# Fitting a minibinder to a Variovorax PqqD protein

A methionine on one of the target's loops lay where two binder helices met, touched by side chains from both. The target was a PqqD family protein from Variovorax, possibly a single domain of it, and the binder was an 80-residue miniprotein.

Target: MFVNADAADPLDLQFFARAVRYEMLNDRVVLVGGDAPTMTTVDDWGQLVFLAADGEHTVGELVMHVRSQYGASAPPQLADQVKHVVREMSKRGFLTLRSAKSSLPYYLSMPVKQQDSERSKKLMEADGFIKPRPG

Starting design: NEYLKFAMELAVIGVRMIAEFPDSEEAESFKKQVIGLLKELLKYIDKDVIKEEILKLGKGKISEKLLDEIFEEAIKEENN

The two are predicted to dock like this:
């Protein structure tokens, strides 16, 4: 938490969770769902953030984790970069921000190709995850 | 070549997602994107080659009828 000229950022206290399913193609995340387009590739930062988005960690914890991998060499804009990616992905419907810790539903916890199709369909239908077309 | 193969792999994903919940709002969006991918592929590769490769990449889990229907839509959009 920041208490000097840098105002405290409420995002540091928000948990972040995947909001769409994903596939892995050649070690790349392909997001499947959300607003159009419904198949979206992401860069390395988007991939890191999305794969970390388990609903059980805050954005502040993610920033600290990523910063720790650099040690003293951490770029000064690292926190802003991570938070920018989180905000952009949330705006596009790829992540959900929450005030409380939660767990991912089964169908968001692993790539689609690793899922039991019938189990996923039943859970997605029960959760209202898939919206039927009107009329 | 890598560009075209990646487009085919995305098309495989899209066709499978359409088949999973064909009456969903997301299925319409997946279909529009698959049509766009097929139009791009058709600029470089014959239809029959594209279809055979997508079916192979789908490992028997892609509906040939659904893929044919989407191909027909893509071709109609190109011709008109």
């Amino acid at each position: 938490m920041f208490v000097n000229a840098d105002a405290a950022d409420p995002l540091d206290l928000q948990f972040f969770a995947r909001a769409v399913r994903y596939e892995m193609l050649n070690d790349r995340v392909v997001l499947v769902g959300g607003d159009a387009p419904t198949m979206t590739t992401v860069d390395d930062w988007g991939q890191l953030v999305f794969l970390a988005a388990d609903g059980e960690h805050t954005v502040g914890e993610l920033v600290m984790h990523v910063r720790s991998q650099y040690g003293a060499s951490a770029p000064p804009q690292l926190a802003d970069q991570v938070k920018h990616v989180v905000r952009e992905m949330s705006k596009r419907g790829f992540l959900t921000l929450r005030s409380a810790k939660s767990s991912l539903p089964y169908y968001l916890s692993m790539p689609v190709k690793q899922q039991d199709s019938e189990r996923s369909k039943k859970l997605m239908e029960a959760d209202g995850f898939i919206k039927p077309r009107p009329g | 070549n890598e560009y075209l193969k990646f487009a085919m792999e995305l098309a495989v994903i899209g066709v499978r997602m359409i088949a999973e919940f064909p009456d969903s709002e997301e299925a319409e969006s997946f279909k529009k994107q698959v049509i766009g991918l097929l139009k791009e592929l058709l600029k470089y590769i014959d239809k029959d080659v594209i279809k055979e490769e997508i079916l192979k990449l789908g490992k028997g889990k892609i509906s040939e009828k659904l893929l044919d229907e989407i191909f027909e839509e893509a071709i109609k959009e190109e011709n008109n």

That methionine was the target's M39. The binder's first helix lay across the target's strand residues E23, L25 and V30, its second helix ran along T38 and M39, and the loop joining them reached the target helix carrying K121 and M124.

Every structure and outcome here was computed, with a predicted interface score standing in for an experiment. Each trial made two mutations in the incumbent, the best design up to that point.

## Trial 1: I13→L and D23→N

With I13→L in the first helix and D23→N in the connecting loop, computed binding went up. Binder residue 13 kept its contacts with the target's E23 and M39 but traded L25 for V30. Leucine branches farther from the backbone than isoleucine, which may have suited this largely nonpolar patch. The binder's N23 lost the backbone hydrogen bond that aspartate had made with the target's R133, and the binder's F30 lost one to the target's T38. Neither mutation could be credited alone, and both were carried forward.

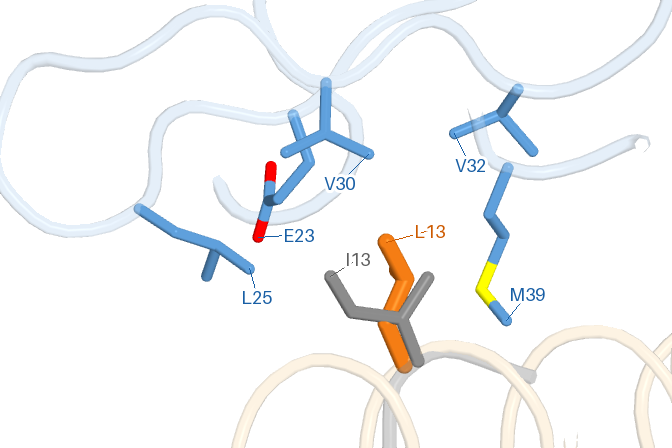
I13→L near the target's E23, L25, V30, V32 and M39, with the old side chain gray, the new one orange and target residues blue. The close-ups each come from a single predicted structure, whose polar contacts are dashed; only those that persist from model to model count as bonds in the text.

## Trial 2: A19→M and E26→Q

A19→M and E26→Q left the score about level. Binder position 19, in the first helix, had no lasting target contact as either residue. In the second helix, Q26 settled against the target's P37 and I130, whereas glutamate had only grazed I130. That gain may have been offset elsewhere, as the binder's L13 and E20 let go of the target's V30 and K121, respectively. The incumbent stayed.

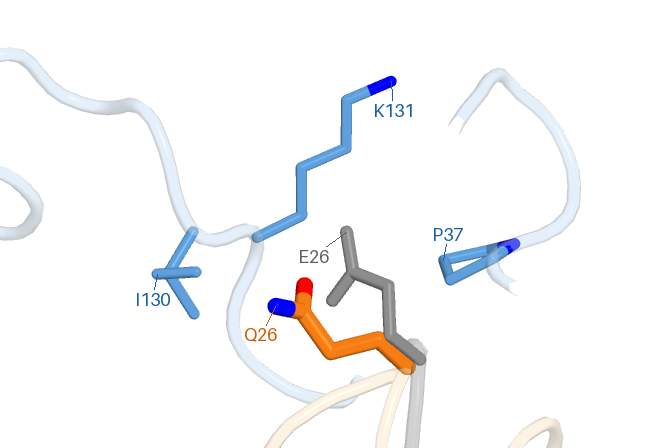
E26→Q with the target's P37, I130 and K131.

## Trial 3: P22→A and G58→A

The modelled interaction got weaker with P22→A in the loop and G58→A in the third helix. Neither position held a steady target contact, before or after. Even so, the binder's E20 and F21 came away from the target's K121, and F21 also left M124. The effect was presumably indirect, since replacing proline or glycine changes which backbone shapes are comfortable.

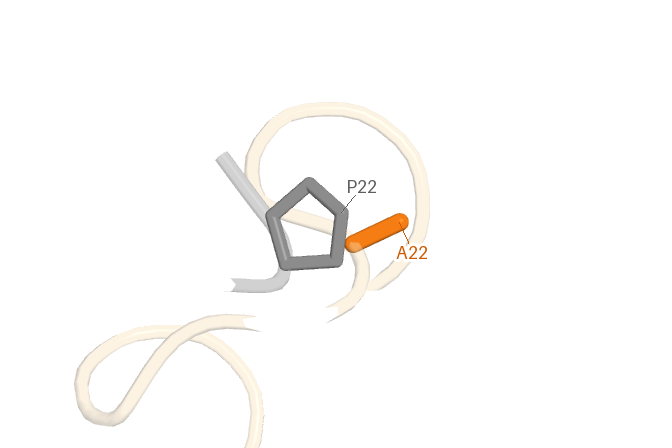
P22→A, with no target residue near enough to be drawn.

## Trial 4: E9→R and S24→V

Pairing E9→R with S24→V made the design far inferior by the score. Binder residue 9 rested on the target's L25 despite the charge reversal. In the loop, S24 had brushed the target's I130, K131 and R133, while valine made no lasting contact. The binder also slipped off the target's K121 and E125, though it gained packing on V32, P37 and R133. These mixed changes did not account for so large a drop.

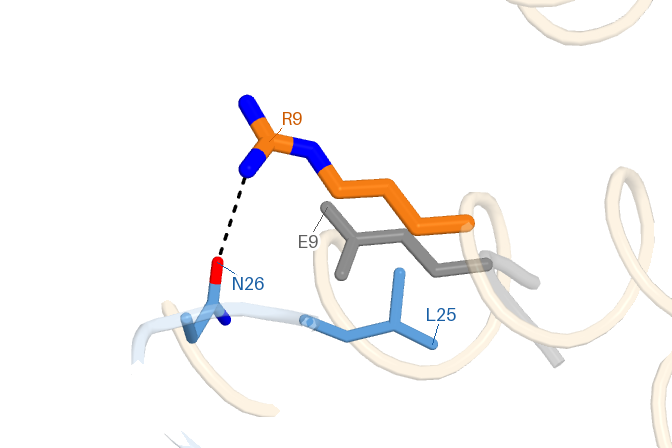
E9→R beside the target's L25 and N26.

## Trial 5: M17→N and S29→I

Computed binding fell sharply after M17→N and S29→I. The variant could not be placed on the target with confidence, so its contacts were unknown. In the incumbent, M17 had covered the target's V32 and S29 had skimmed T38. A short, polar asparagine may have been a poor partner for valine, or isoleucine may have crowded the target's loop.

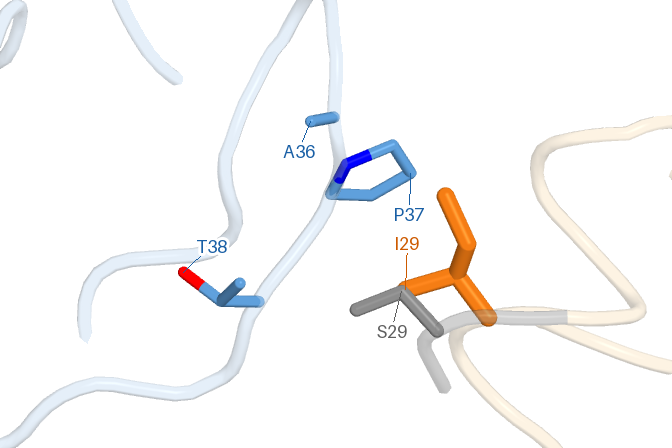
S29→I next to the target's A36, P37 and T38.

## Trial 6: L13→K and E26→Y

The variant carrying L13→K and E26→Y was expected to be a much weaker binder, and no reliable bound arrangement emerged. The binder's L13 had nestled among the target's E23, V30 and M39. Lysine might have seemed a match for that glutamate, but burying a charge beside valine and methionine was probably costly. Tyrosine also added bulk at binder position 26, which had only just reached the target's I130.

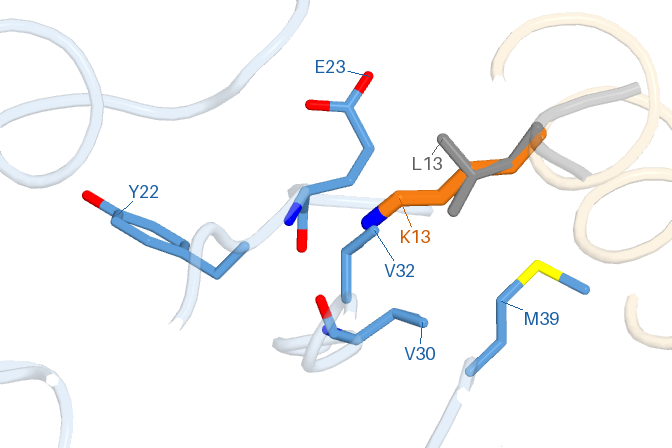
L13→K, overlaid on the incumbent's pose, among the target's Y22, E23, V30, V32 and M39.

## Trial 7: S29→D and F30→Y

S29→D and F30→Y, neighbors in the second helix, proved inferior by the score. The binder's D29 pressed more closely on the target's T38. Its Y30 stayed on the target's T38 and M39 and formed hydrogen bonds with G33 and T38, but gave up phenylalanine's contact with V32. The new polar bonds may not have repaid the lost nonpolar packing, although the added charge at 29 could also have hurt.

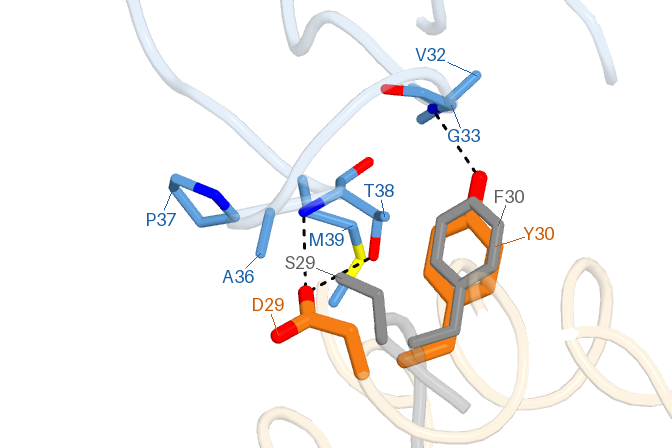
F30→Y and S29→D with the target's V32, G33, P37, T38 and M39.

## Trial 8: E26→Y and F30→H

With E26→Y and F30→H, the modelled interaction became far weaker, and the binder's placement was uncertain. Its F30 had spanned the target's V32, T38 and M39, a surface that a smaller, more polar ring would probably cover less well. Tyrosine at binder position 26 had also been present in trial 6, so both mutations remained suspects.

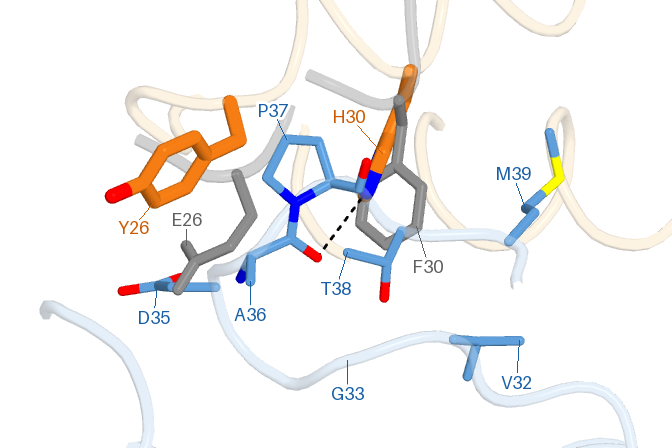
F30→H and E26→Y near the target's V32, G33, P37, T38 and M39.

## Trial 9: N23→W and Q33→N

N23→W and Q33→N sent computed binding steeply down. The binder's Q33 had lain against the target's M39 and hydrogen-bonded to its backbone. Asparagine, one carbon shorter, did neither, which suggested that reach mattered. Tryptophan in the binder's loop found no steady partner. The whole binder shifted, gaining contacts with the target's L25, N26 and V32 while leaving K121 and M124.

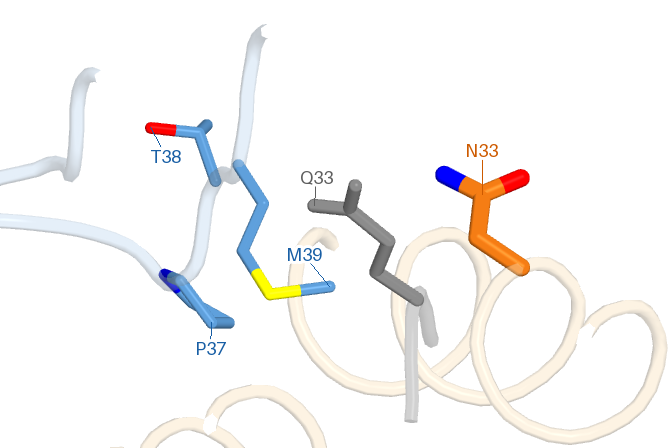
Q33→N opposite the target's P37, T38 and M39.

## Trial 10: F6→W and L10→I

Two conservative-looking mutations, F6→W and L10→I, gave a design that was far inferior by the score. No dependable complex was predicted. Early in the first helix, F6 had rested on the target's L25 and T41, and L10 on L25 and V30. Both replacements were hydrophobic, so shape was the likelier problem: a larger ring at one position, or branching close to the backbone at the other.

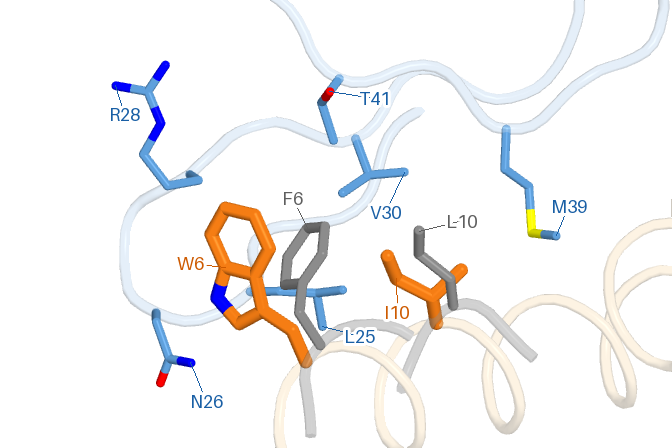
F6→W and L10→I by the target's L25, N26, V30, M39 and T41.

## Trial 11: M17→Q and F30→H

A much weaker binder was predicted from M17→Q and F30→H. The binder's Q17 still touched the target's V32 and added a hydrogen bond to R21. Its H30 touched and hydrogen-bonded to the target's T38 but lost V32 and M39. As in trial 7, extra hydrogen bonds accompanied a worse result, suggesting that the area around the target's V32 preferred nonpolar cover.

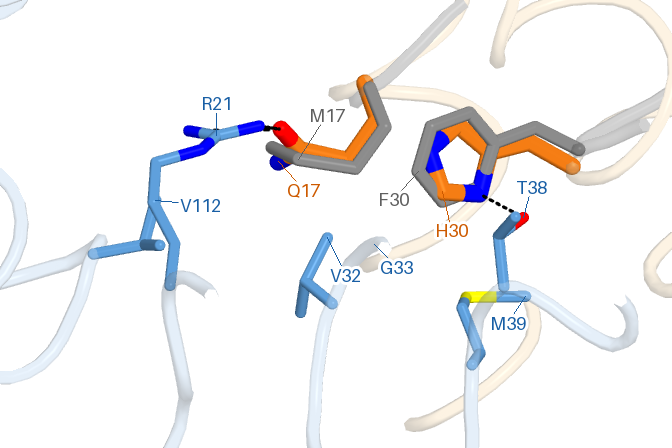
F30→H and M17→Q around the target's R21, V32, T38 and M39.

## Trial 12: F6→P and E9→R

Computed binding dropped a long way with F6→P and E9→R, leaving no trustworthy pose. Both binder positions had touched the target's L25. Proline removed the aromatic ring and, lacking a backbone NH, may have disturbed the first helix. Arginine at 9 had now appeared in two large losses, though never alone.

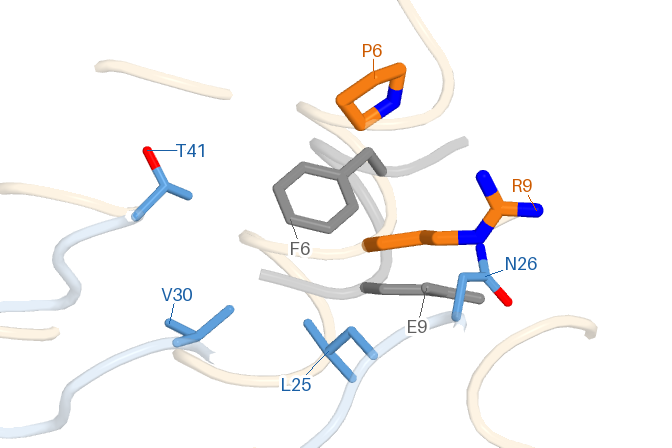
F6→P and E9→R with the target's L25, N26, V30 and T41.

## Trial 13: M17→V and F21→Q

M17→V and F21→Q made the modelled interaction stronger. Valine kept the binder's nonpolar contact with the target's V32. Glutamine in the binder's loop held only the target's I130, giving up phenylalanine's contacts with K121, M124 and E125. Meanwhile the binder's L13 reached the target's V32 and V112, and its R16 drew near the target's R21, despite their like charges. Smaller side chains may have let the first helix sit closer, but the two effects could not be separated. Both mutations joined the incumbent.

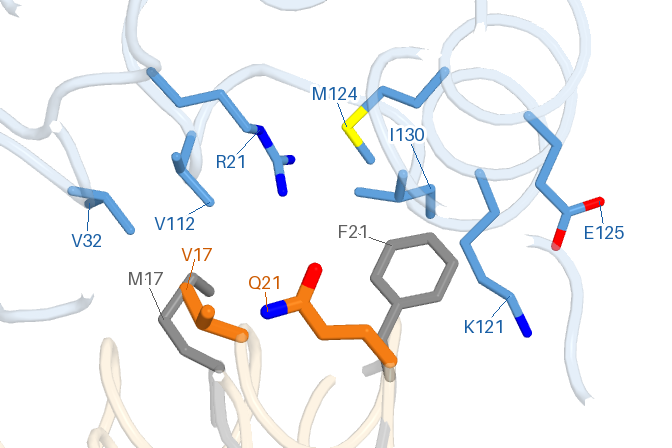
F21→Q and M17→V among the target's R21, V32, V112, K121, M124, E125 and I130.

## Trial 14: R16→E and E20→S

After R16→E and E20→S, computed binding went down heavily. The binder's R16 had lain against the target's V112 and S117 and hydrogen-bonded to the backbone of V112 and Q115. Glutamate removed the like-charge pairing with the target's R21 but could not donate those bonds, and it scarcely reached V112. The binder's E20 had made a salt bridge with the target's R21, a hydrogen bond with S117 and a contact with K121, whereas serine managed only a hydrogen bond to R21. Losing this network probably outweighed any relief from repulsion.

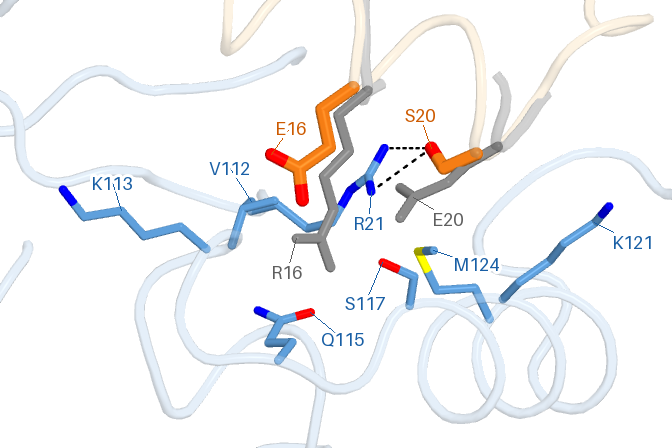
R16→E and E20→S facing the target's R21, V112, Q115, S117 and K121.

## Trial 15: L10→M and L13→E

The L10→M and L13→E variant was far inferior by the score and had no well-defined position on the target. The binder's L13 had been surrounded by the target's E23, V30, V32, M39 and V112, so glutamate would have brought a charge into a mostly greasy site, beside another acid. With trial 6, this suggested that neither charge suited the spot. The cost of replacing the binder's L10, over the target's L25 and V30, stayed unknown.

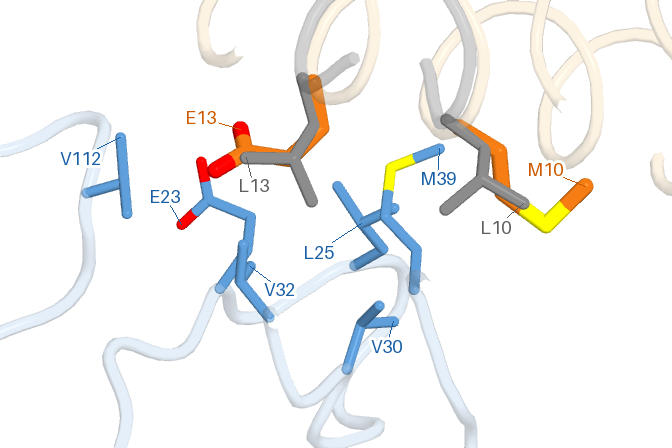
L13→E and L10→M, overlaid on the incumbent's pose, with the target's E23, L25, V30, V32, M39 and V112.

## Trial 16: F6→M and A19→M

F6→M together with A19→M was expected to give a weaker binder. The binder's M6 kept the target's L25 but exchanged T41 for N26, and its M19 only brushed the target's K121. Since A19→M had been part of a neutral pair on the earlier incumbent, the lost ring was a possible cause, though the contacts did not settle it.

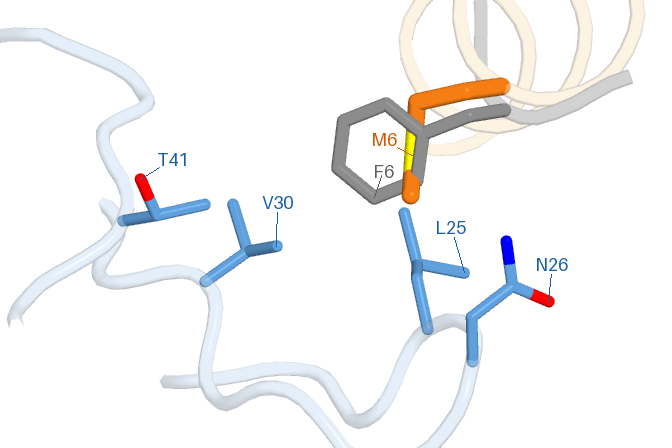
F6→M near the target's L25, N26, V30 and T41.

## Trial 17: F6→M and P22→A

Combining F6→M with P22→A left computed binding essentially unchanged. The binder's M6 touched only the target's L25, and A22 stayed clear of the interface. The binder's Q21 gained a hydrogen bond to the target's R21 and contact with M124, while its F30 traded the target's M39 for G33. Both mutations were tolerated in this pairing, so neither could simply be blamed for trial 3 or 16. The incumbent was retained.

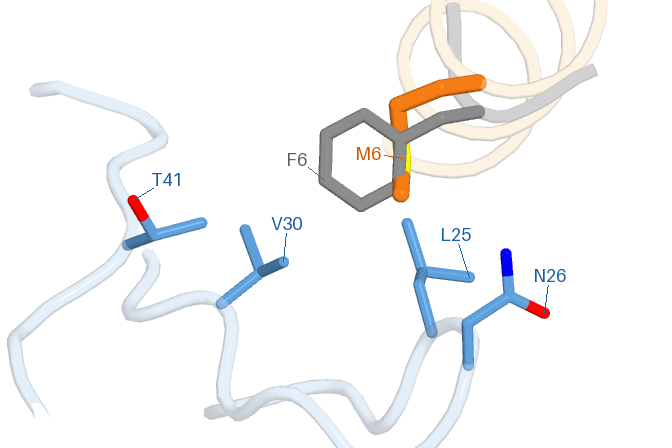
F6→M with the target's L25, N26, V30 and T41.

## Trial 18: N1→S and E26→I

The modelled interaction weakened greatly with N1→S and E26→I. The binder's first residue had no steady contact in either form, and its I26 sat on the target's P37 as glutamate had. The binder's Q21 made the same gains as in trial 17. The contacts did not explain this result.

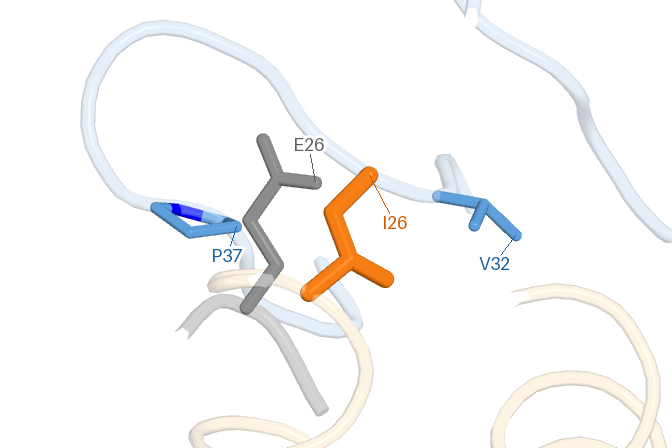
E26→I beside the target's V32 and P37.

## Trial 19: E9→R and E20→K

Two charge reversals, E9→R and E20→K, produced a far weaker predicted binder that could not be confidently positioned. Lysine at binder position 20 removed the salt bridge partner of the target's R21 and would have put a positive charge near both R21 and K121. Repulsion was a plausible cause, but arginine at 9, over the target's L25, had accompanied a large loss every time it appeared.

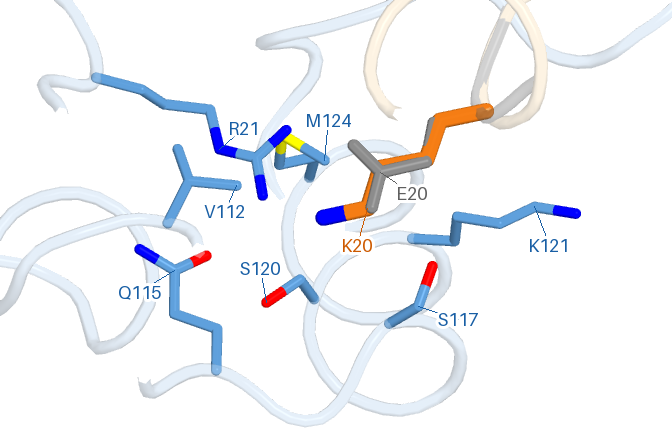
E20→K, overlaid on the incumbent's pose, near the target's R21, V112, S117, K121 and M124.

## What this target wants

The best design came from trial 13 and carried I13→L, M17→V, F21→Q and D23→N. It was far superior to the start by the score, and its interface was predicted with confidence.

Final design: NEYLKFAMELAVLGVRVIAEQPNSEEAESFKKQVIGLLKELLKYIDKDVIKEEILKLGKGKISEKLLDEIFEEAIKEENN

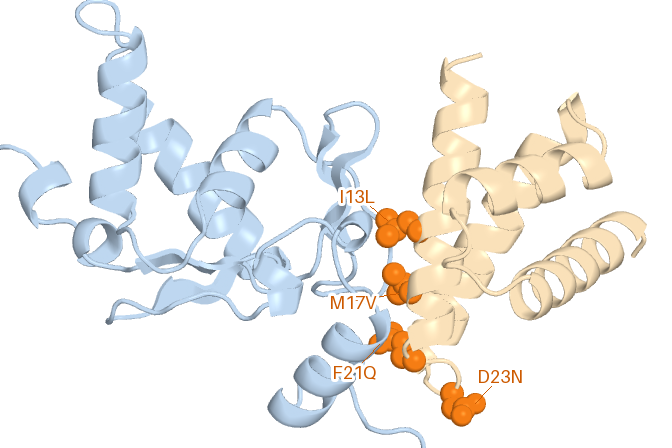
The final complex, with the target pale blue, the binder pale orange and the side chains that differ from the start as orange spheres.

Because mutations came in pairs, the preferences at single positions were inferences. The predictions favored a nonpolar center, with the binder's L10, L13, V17 and F30 covering the target's L25, V30, V32, M39 and V112. At one end, binder position 6 lay over the target's L25 and did best as phenylalanine, with methionine tolerated in one pairing.

Around that center, the predictions favored long polar side chains on the binder: R16 to reach the backbone of the target's V112 and Q115, an acidic E20 for the target's R21, and Q33 for the backbone of M39. The binder's S29 hydrogen-bonded to the backbone of the target's P37, and its position 21 did not need an aromatic ring.

The changes to avoid, by these predictions, were a charge at binder position 13, polar residues at 17, more polar rings at 30, arginine at 9, tyrosine or isoleucine at 26, and tryptophan or proline at 6. Shortening the side chains at 16, 20 or 33, or reversing the charge at 16 or 20, was also disfavored.